# A minibinder on the helices and loops of a Caldilinea diphosphokinase

The starting design is a 72-residue minibinder that lays a four-stranded sheet against 2-amino-4-hydroxy-6-hydroxymethyldihydropteridine diphosphokinase from Caldilinea sp. Every structure and outcome here comes from comparing computed models, not from measurement.

Target sequence: MEVLITLGSNIDRERNIQRALAELERHPRLRVLAVSPVYVTPALGADGQPSGQADFANAAVRAETDLEPAALRQALRAIESAMGRVRTEDKFAPRPIDLDLAFYGREIIETEGRSLPDPDVLRFAHVAVPLADVAGEWVHPQTGQTLAEIAAALTNQKVETIR

Starting binder: SMEELEEILLPILKELGMEEDVDINGWIDDEDDPNDPTLGFVARDDELYVLIFLEKGKLYIYIWPQKPRRRR

Predicted complex (target, then binder):
């Protein structure tokens, strides 16, 4: 099964993204097929002004796996744990790495907590743009648009590469 | 509980010969259901990758060989 994974970091951003990529590469049940550029998104408050938080870095990975969604999600949590993620309610706290499952093939899976495809794909350029880099030809199963079209529709949101 | 899950993990590691140089990490994943979180551990050495998690009352145990290492 091919899957798409998003990566986010707001502390030692490039280093932590590279560490997470290395962990994904070495996982015994994952084979990394493609990696997006790393993008920077300003950390803004609710009023659109700088929040005082570090800017976020975002990337995406296309991989192949034989894991079911539940086991794959826990494999991502295992990498986050190894990298020192602390689960708190403070949405502005430093996050060494966030790894999220964005697509599991083209399956639609609705759960109480996290749906697949990730709803944020349709909402945020910092999610959609890296995903389009690795899987732009993929058709979103709920909207019928390609990821390239979805990302293009969100271009009024600011994302910049740090390549 | 994390204590109960660890008590399941440790005998498995011993039976597998994973007693030295084992990297063990645990987590609580409450993202899906804050009232019924998933509890997990990973344990790995140079040869084996062990994933164990308890989700909605079901216990999952995976034991995989690590990928072949590249030569130095």
């Amino acid at each position: 099964m091919e899957v798409l994974i998003t990566l986010g970091s707001n502390i030692d951003r490039e280093r932590n993204i590279q560490r997470a990529l290395a962990e994904l590469e070495r996982h015994p049940r994952l084979r990394v097929l493609a990696v997006s550029p790393v993008y920077v998104t300003p950390a803004l408050g609710a009023d659109g002004q700088p929040s005082g938080q570090a800017d976020f870095a975002n990337a995406a990975v296309r991989a192949e796996t034989d894991l079911e969604p539940a086991a794959l999600r826990q494999a991502l949590r295992a990498i986050e744990s190894a990298m020192g993620r602390v689960r708190t309610e403070d949405k502005f706290a430093p996050r060494p790495i966030d790894l999220d499952l964005a697509f599991y093939g083209r399956e639609i899976i609705e759960t109480e907590g996290r749906s697949l495809p990730d709803p944020d794909v349709l909402r945020f350029a910092h999610v959609a743009v890296p995903l389009a880099d690795v899987a732009g030809e993929w058709v979103h199963p709920q909207t019928g648009q390609t990821l390239a079209e979805i990302a293009a529709a969100l271009t009024n949101q600011k994302v910049e590469t740090i390549r | 509980s994390m204590e109960e899950l660890e008590e399941i993990l440790l005998p498995i590691l011993k039976e597998l010969g994973m007693e030295e140089d084992v990297d063990i990490n645990g987590w609580i994943d409450d993202e899906d259901d804050p009232n019924d979180p998933t509890l997990g551990f990973v344990a790995r050495d140079d040869e084996l990758y062990v994933l164990i998690f308890l989700e909605k009352g079901k216990l999952y145990i995976y034991i995989w060989p690590q990928k072949p290492r590249r030569r130095r």

The sheet covers the target helix running from A70 to A82. On one side, the binder's acidic D29 and E31 meet target R77. On the other, binder Y49, W64 and K67 gather around the target loop containing H27 and P28. Each variant is compared with the parent sequence, meaning the best design so far.

## The acidic edge and the sheet

The first variant combines D29N, V42I and P65G. In the binder, D29 forms a salt bridge with target R77 and a hydrogen bond with Q74, V42 rests on A78, and P65 grazes P28. Predicted binding is far worse than the parent's. No reliable pose emerges, so the blame cannot be divided.

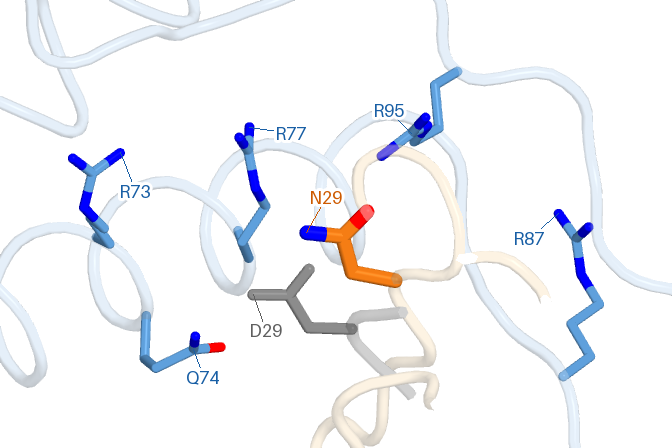
D29N near target Q74 and R77, with the old side chain gray, the new one orange and target residues blue. In every panel, a dashed line is a polar contact in that particular model; the text follows the consensus of the predictions, so the two can differ.

Next, D29N alone changes that same partner of Q74 and R77. The modelled binder holds on more loosely. N29 still lies against R77, but the salt bridge and hydrogen bond are gone, and binder E31 also loses its bridge to R77. New hydrogen bonds from binder N25 to target A78 and S81 do not make up for this. Asparagine is about the size of aspartate, so the charge probably matters.

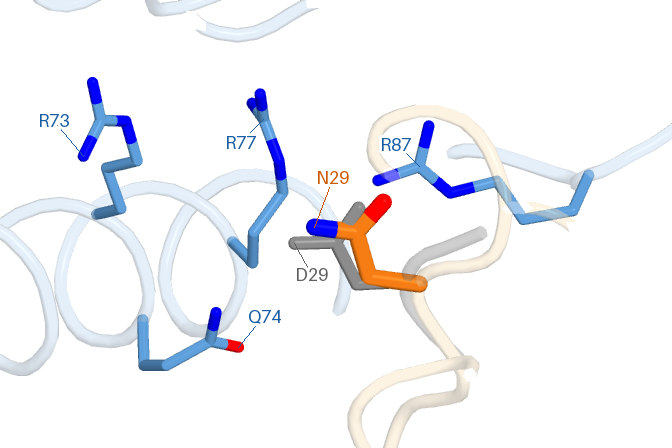
D29N beside target R73, Q74, R77 and R87.

E31Q, R44Q and F53K come together. Binder E31 pairs with target R77 and R114, R44 pairs with E23, and F53 covers A70, A71 and Q74. The predicted consequence is severe impairment, with no dependable pose. Either neutralizing the salt bridges or putting lysine on a nonpolar patch could be responsible.

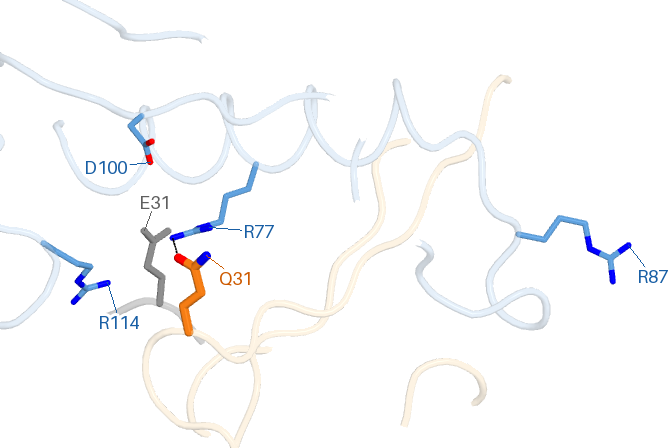
E31Q among target R77, R87, D100 and R114.

The next variant carries P11E and D32R. Binder P11 is in the first helix, without lasting target contact, while loop residue D32 hydrogen-bonds to the backbone of target G113 and R114. Binding is expected to rise. E11 makes no steady contact either, and R32 trades the hydrogen bonds for packing against R114, despite their like charges. The contacts do not explain the gain, and neither substitution is isolated. Both enter the parent sequence.

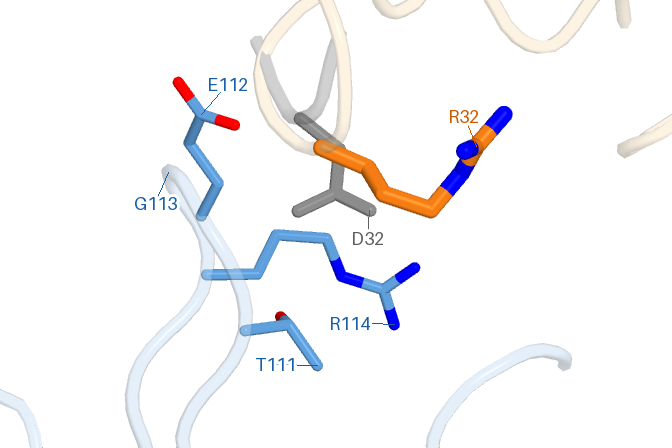
D32R beside target E112, G113 and R114.

Then come E6K, D29L and Y49F. Binder E6 has no stable partner, D29 engages Q74 and R77, and Y49 packs against target H27 and P28 while hydrogen-bonding to H27. The combination produces much looser predicted binding and no credible pose. Leucine cannot form a salt bridge and phenylalanine lacks the hydroxyl, so either might contribute.

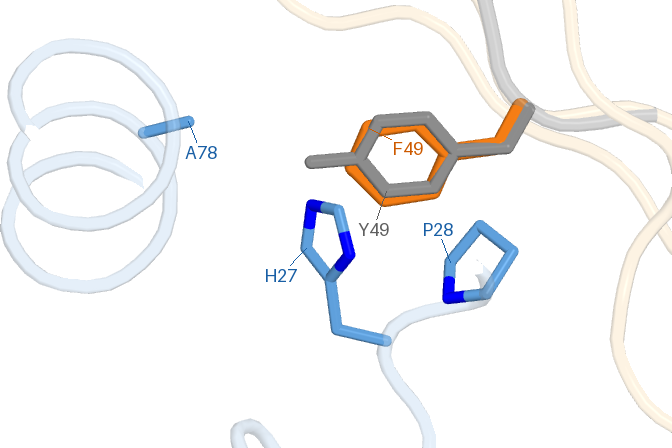
Y49F near target H27, P28 and A78.

## Strand 1 and its neighbors

W27K replaces the binder tryptophan that spans target Q74, R77, A78 and S81 and hydrogen-bonds to Q74. In the prediction, this variant badly underperforms the parent, and its placement is uncertain. One substitution is enough here, probably because lysine cannot reproduce the broad ring surface and brings positive charge toward R77.

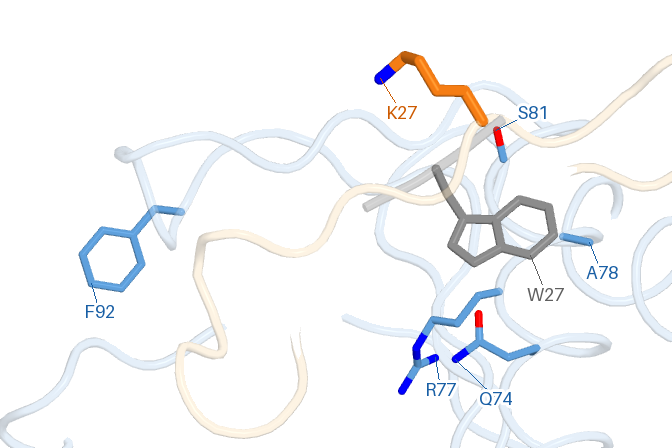
W27K with target Q74, R77, A78 and S81.

D29R and E31L alter both binder acids that pair with target R77. Computed binding is far worse than the parent's. There is no trustworthy pose to inspect, but removing both negative charges and adding an arginine plausibly turns attraction into repulsion.

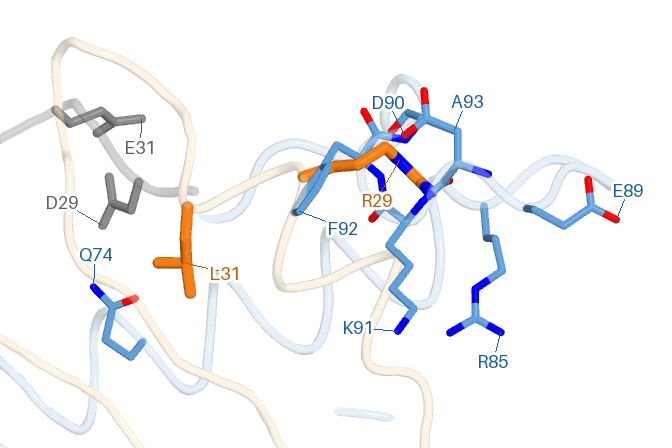
D29R and E31L, with the variant laid onto the earlier design's pose and target Q74, R85, K91 and F92 among the residues drawn.

M2G, W27M and L51I follow. Binder M2 has no persistent contact, W27 lies across the target helix, and L51 brushes A71 and Q74. The variant is predicted to hold on far more loosely and finds no convincing pose. Methionine lacks both tryptophan's flat ring and its hydrogen-bond donor, which fits the W27K result, although the other substitutions may contribute.

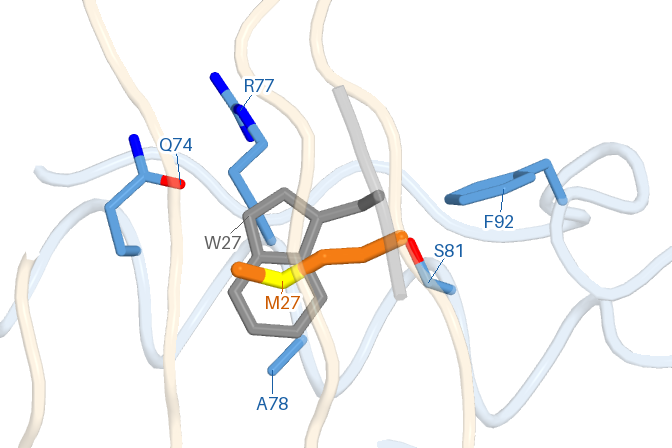
W27M with target Q74, R77, A78 and S81.

R32Y and L51V change the binder residue leaning on target R114 and the one just reaching A71 and Q74. The modelled effect is impairment. Y32 packs against G113 and R114, while V51 loses steady contact. Binder Y49 also loses its hydrogen bond to H27, and F53 comes off A70. The shorter valine may loosen the sheet's fit, but tyrosine cannot be ruled out as the cause.

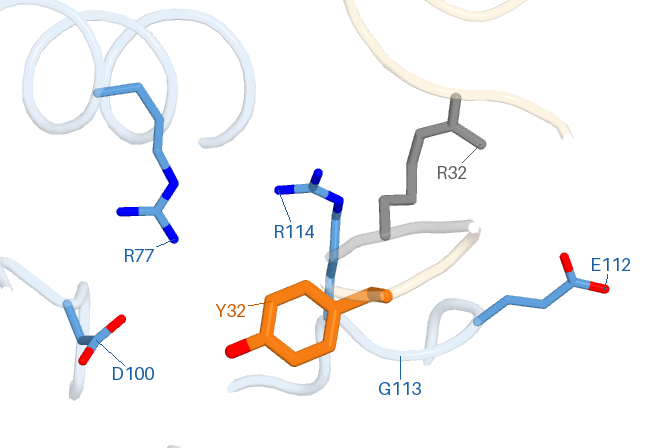
R32Y near target E112, G113 and R114, with the old binder laid onto the new pose.

Another variant combines N25Y, W27Y and R32D. In the parent, N25 touches target S81 and A82, W27 covers Q74, R77, A78 and S81, and R32 touches R114. Expected binding falls sharply. Y25 reaches A78, A82 and R85, Y27 keeps the hydrogen bond to Q74, and D32 packs against R114. However, neither tyrosine packs against S81, and binder F53 and K67 lose their packing with A70 and H27, respectively. The smaller ring at 27 may cover too little helix, though it is not tested alone.

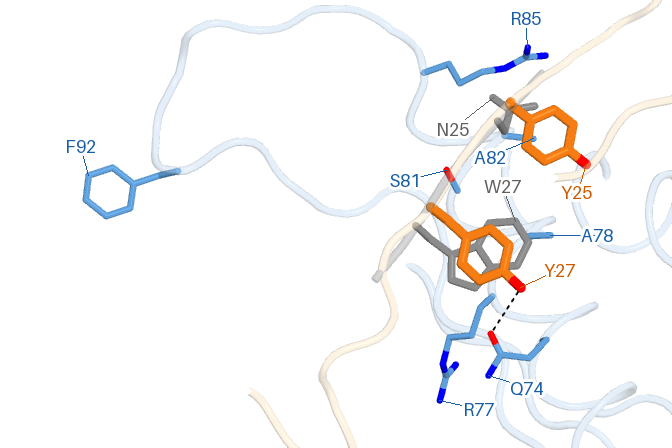
W27Y and N25Y along target Q74, R77, A78, S81, A82 and R85.

## Across the faces of the sheet

F53P changes the strand 3 ring that sits over target A70, A71 and Q74. It produces far looser computed binding, with no reliable pose. Proline removes the aromatic surface and a backbone NH that strands use for pairing, so the cause could be lost packing, a distorted sheet or both.

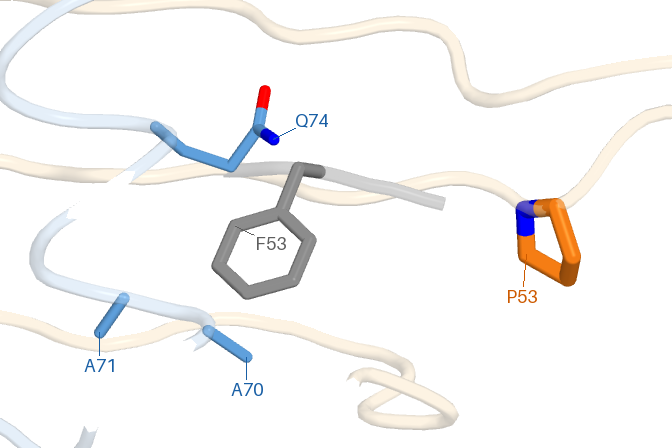
F53P at target A70, A71 and Q74, with the variant laid onto the earlier design's pose.

I28Y changes a binder residue that lies between W27 and D29 but has no steady target contact. The variant is predicted to perform like the parent, which stays unchanged. Y28 finds no partner either. Side chains alternate sides along a strand, so this one probably points away from the helix that its neighbors grip.

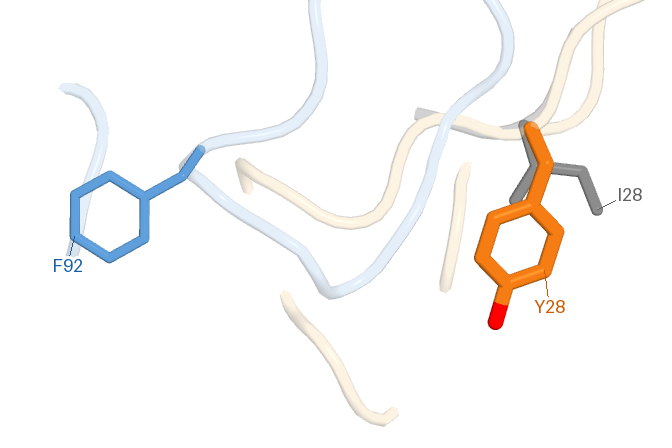
I28Y with target F92.

D29N returns alongside Y49E, altering the binder's links to Q74 and R77 and to H27 and P28. Predicted binding is far worse than the parent's. N29 only skims Q74 and R77, and binder R32 leaves R114. E49 keeps a hydrogen bond to H27 and packing with P28, but no longer packs against H27. Losing the ring may add to the cost seen with D29N in the starting design.

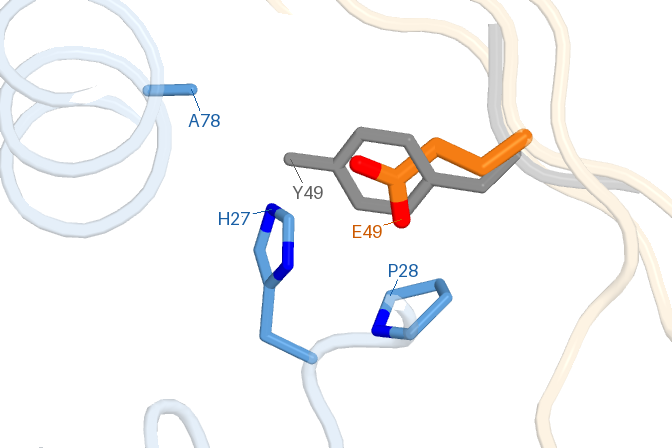
Y49E near target H27, P28 and A78.

I28R revisits the strand 1 isoleucine that lacks a target partner. The modelled binder holds on about as tightly as the parent, and the substitution is not kept. R28 makes no steady contact, so with both tyrosine and arginine tolerated, this position appears to matter little to the interface.

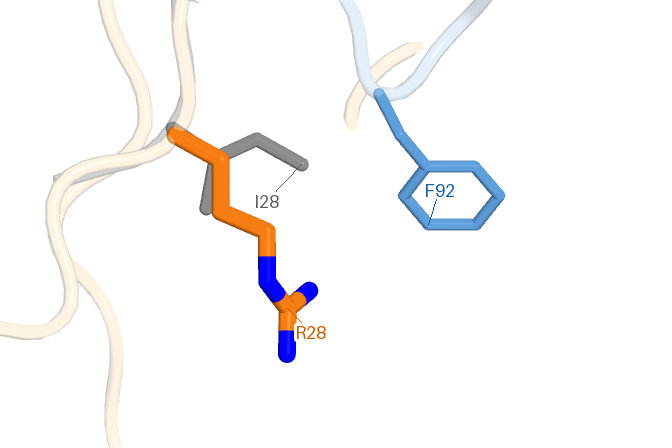
I28R with target F92.

## The binder helix and strand 4

E6W replaces a helix glutamate that has no lasting contact with the target. The predicted result is enhanced binding, and W6 joins the parent sequence. It has no steady target contact either, so the gain belongs to this substitution but is not explained by the contacts.

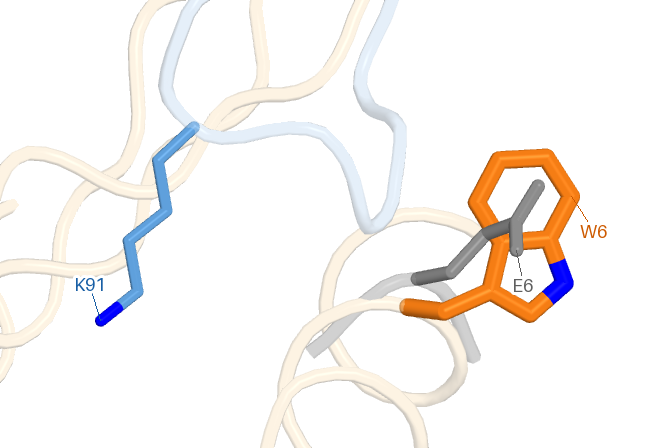
E6W with target K91.

S1G, E15A and Y62F are made together. Binder S1 and E15 have no stable target partners, while Y62 rests on target A71. Binding is expected to rise, and all three are kept. G1 and A15 still make no steady contact, and F62 stays on A71. A ring without a hydroxyl may suit that small nonpolar surface, but no variant separates its effect from the others.

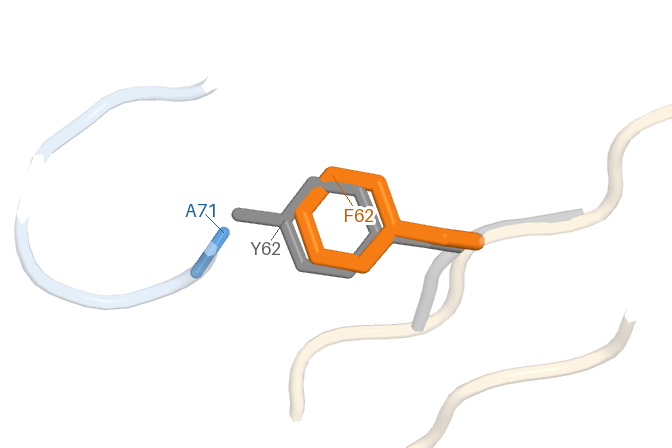
Y62F against target A71.

## The interface as a whole

That last variant is the best overall, carrying S1G, E6W, P11E, E15A, D32R and Y62F. Its predicted binding is far better than the starting design's, and its modelled interface is confident, with the central contacts largely unchanged.

Final binder: GMEELWEILLEILKALGMEEDVDINGWIDDERDPNDPTLGFVARDDELYVLIFLEKGKLYIFIWPQKPRRRR

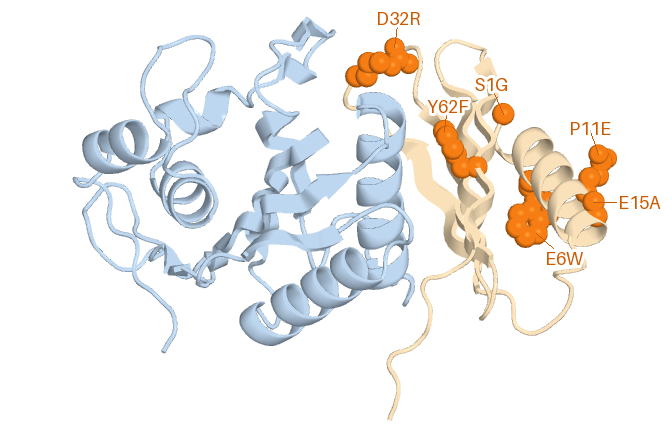
The final complex, with the target pale blue, the binder pale orange and side chains that differ from the start shown as orange spheres.

The predictions favor a binder that covers the target's A70 to A82 helix with aromatic rings and meets R77 with negative charge. The clearest evidence is for tryptophan at binder position 27, aspartate at 29 and phenylalanine at 53, although only proline is tested alone against F53. E31 adds to the pairing with R77, and F62 covers A71.

Around target H27 and P28, the favored design retains binder Y49, W64 and K67, with R44 reaching E23 nearby. Support for these is weaker, because Y49 and R44 change only in combinations, and W64 and K67 are never varied.

The models argue against smaller or charged replacements at 27, loss of the acid at 29, and proline at 53. They leave freedom at position 28, and suggest that residues without target contact, such as position 6, are worth exploring while the central contacts stay intact.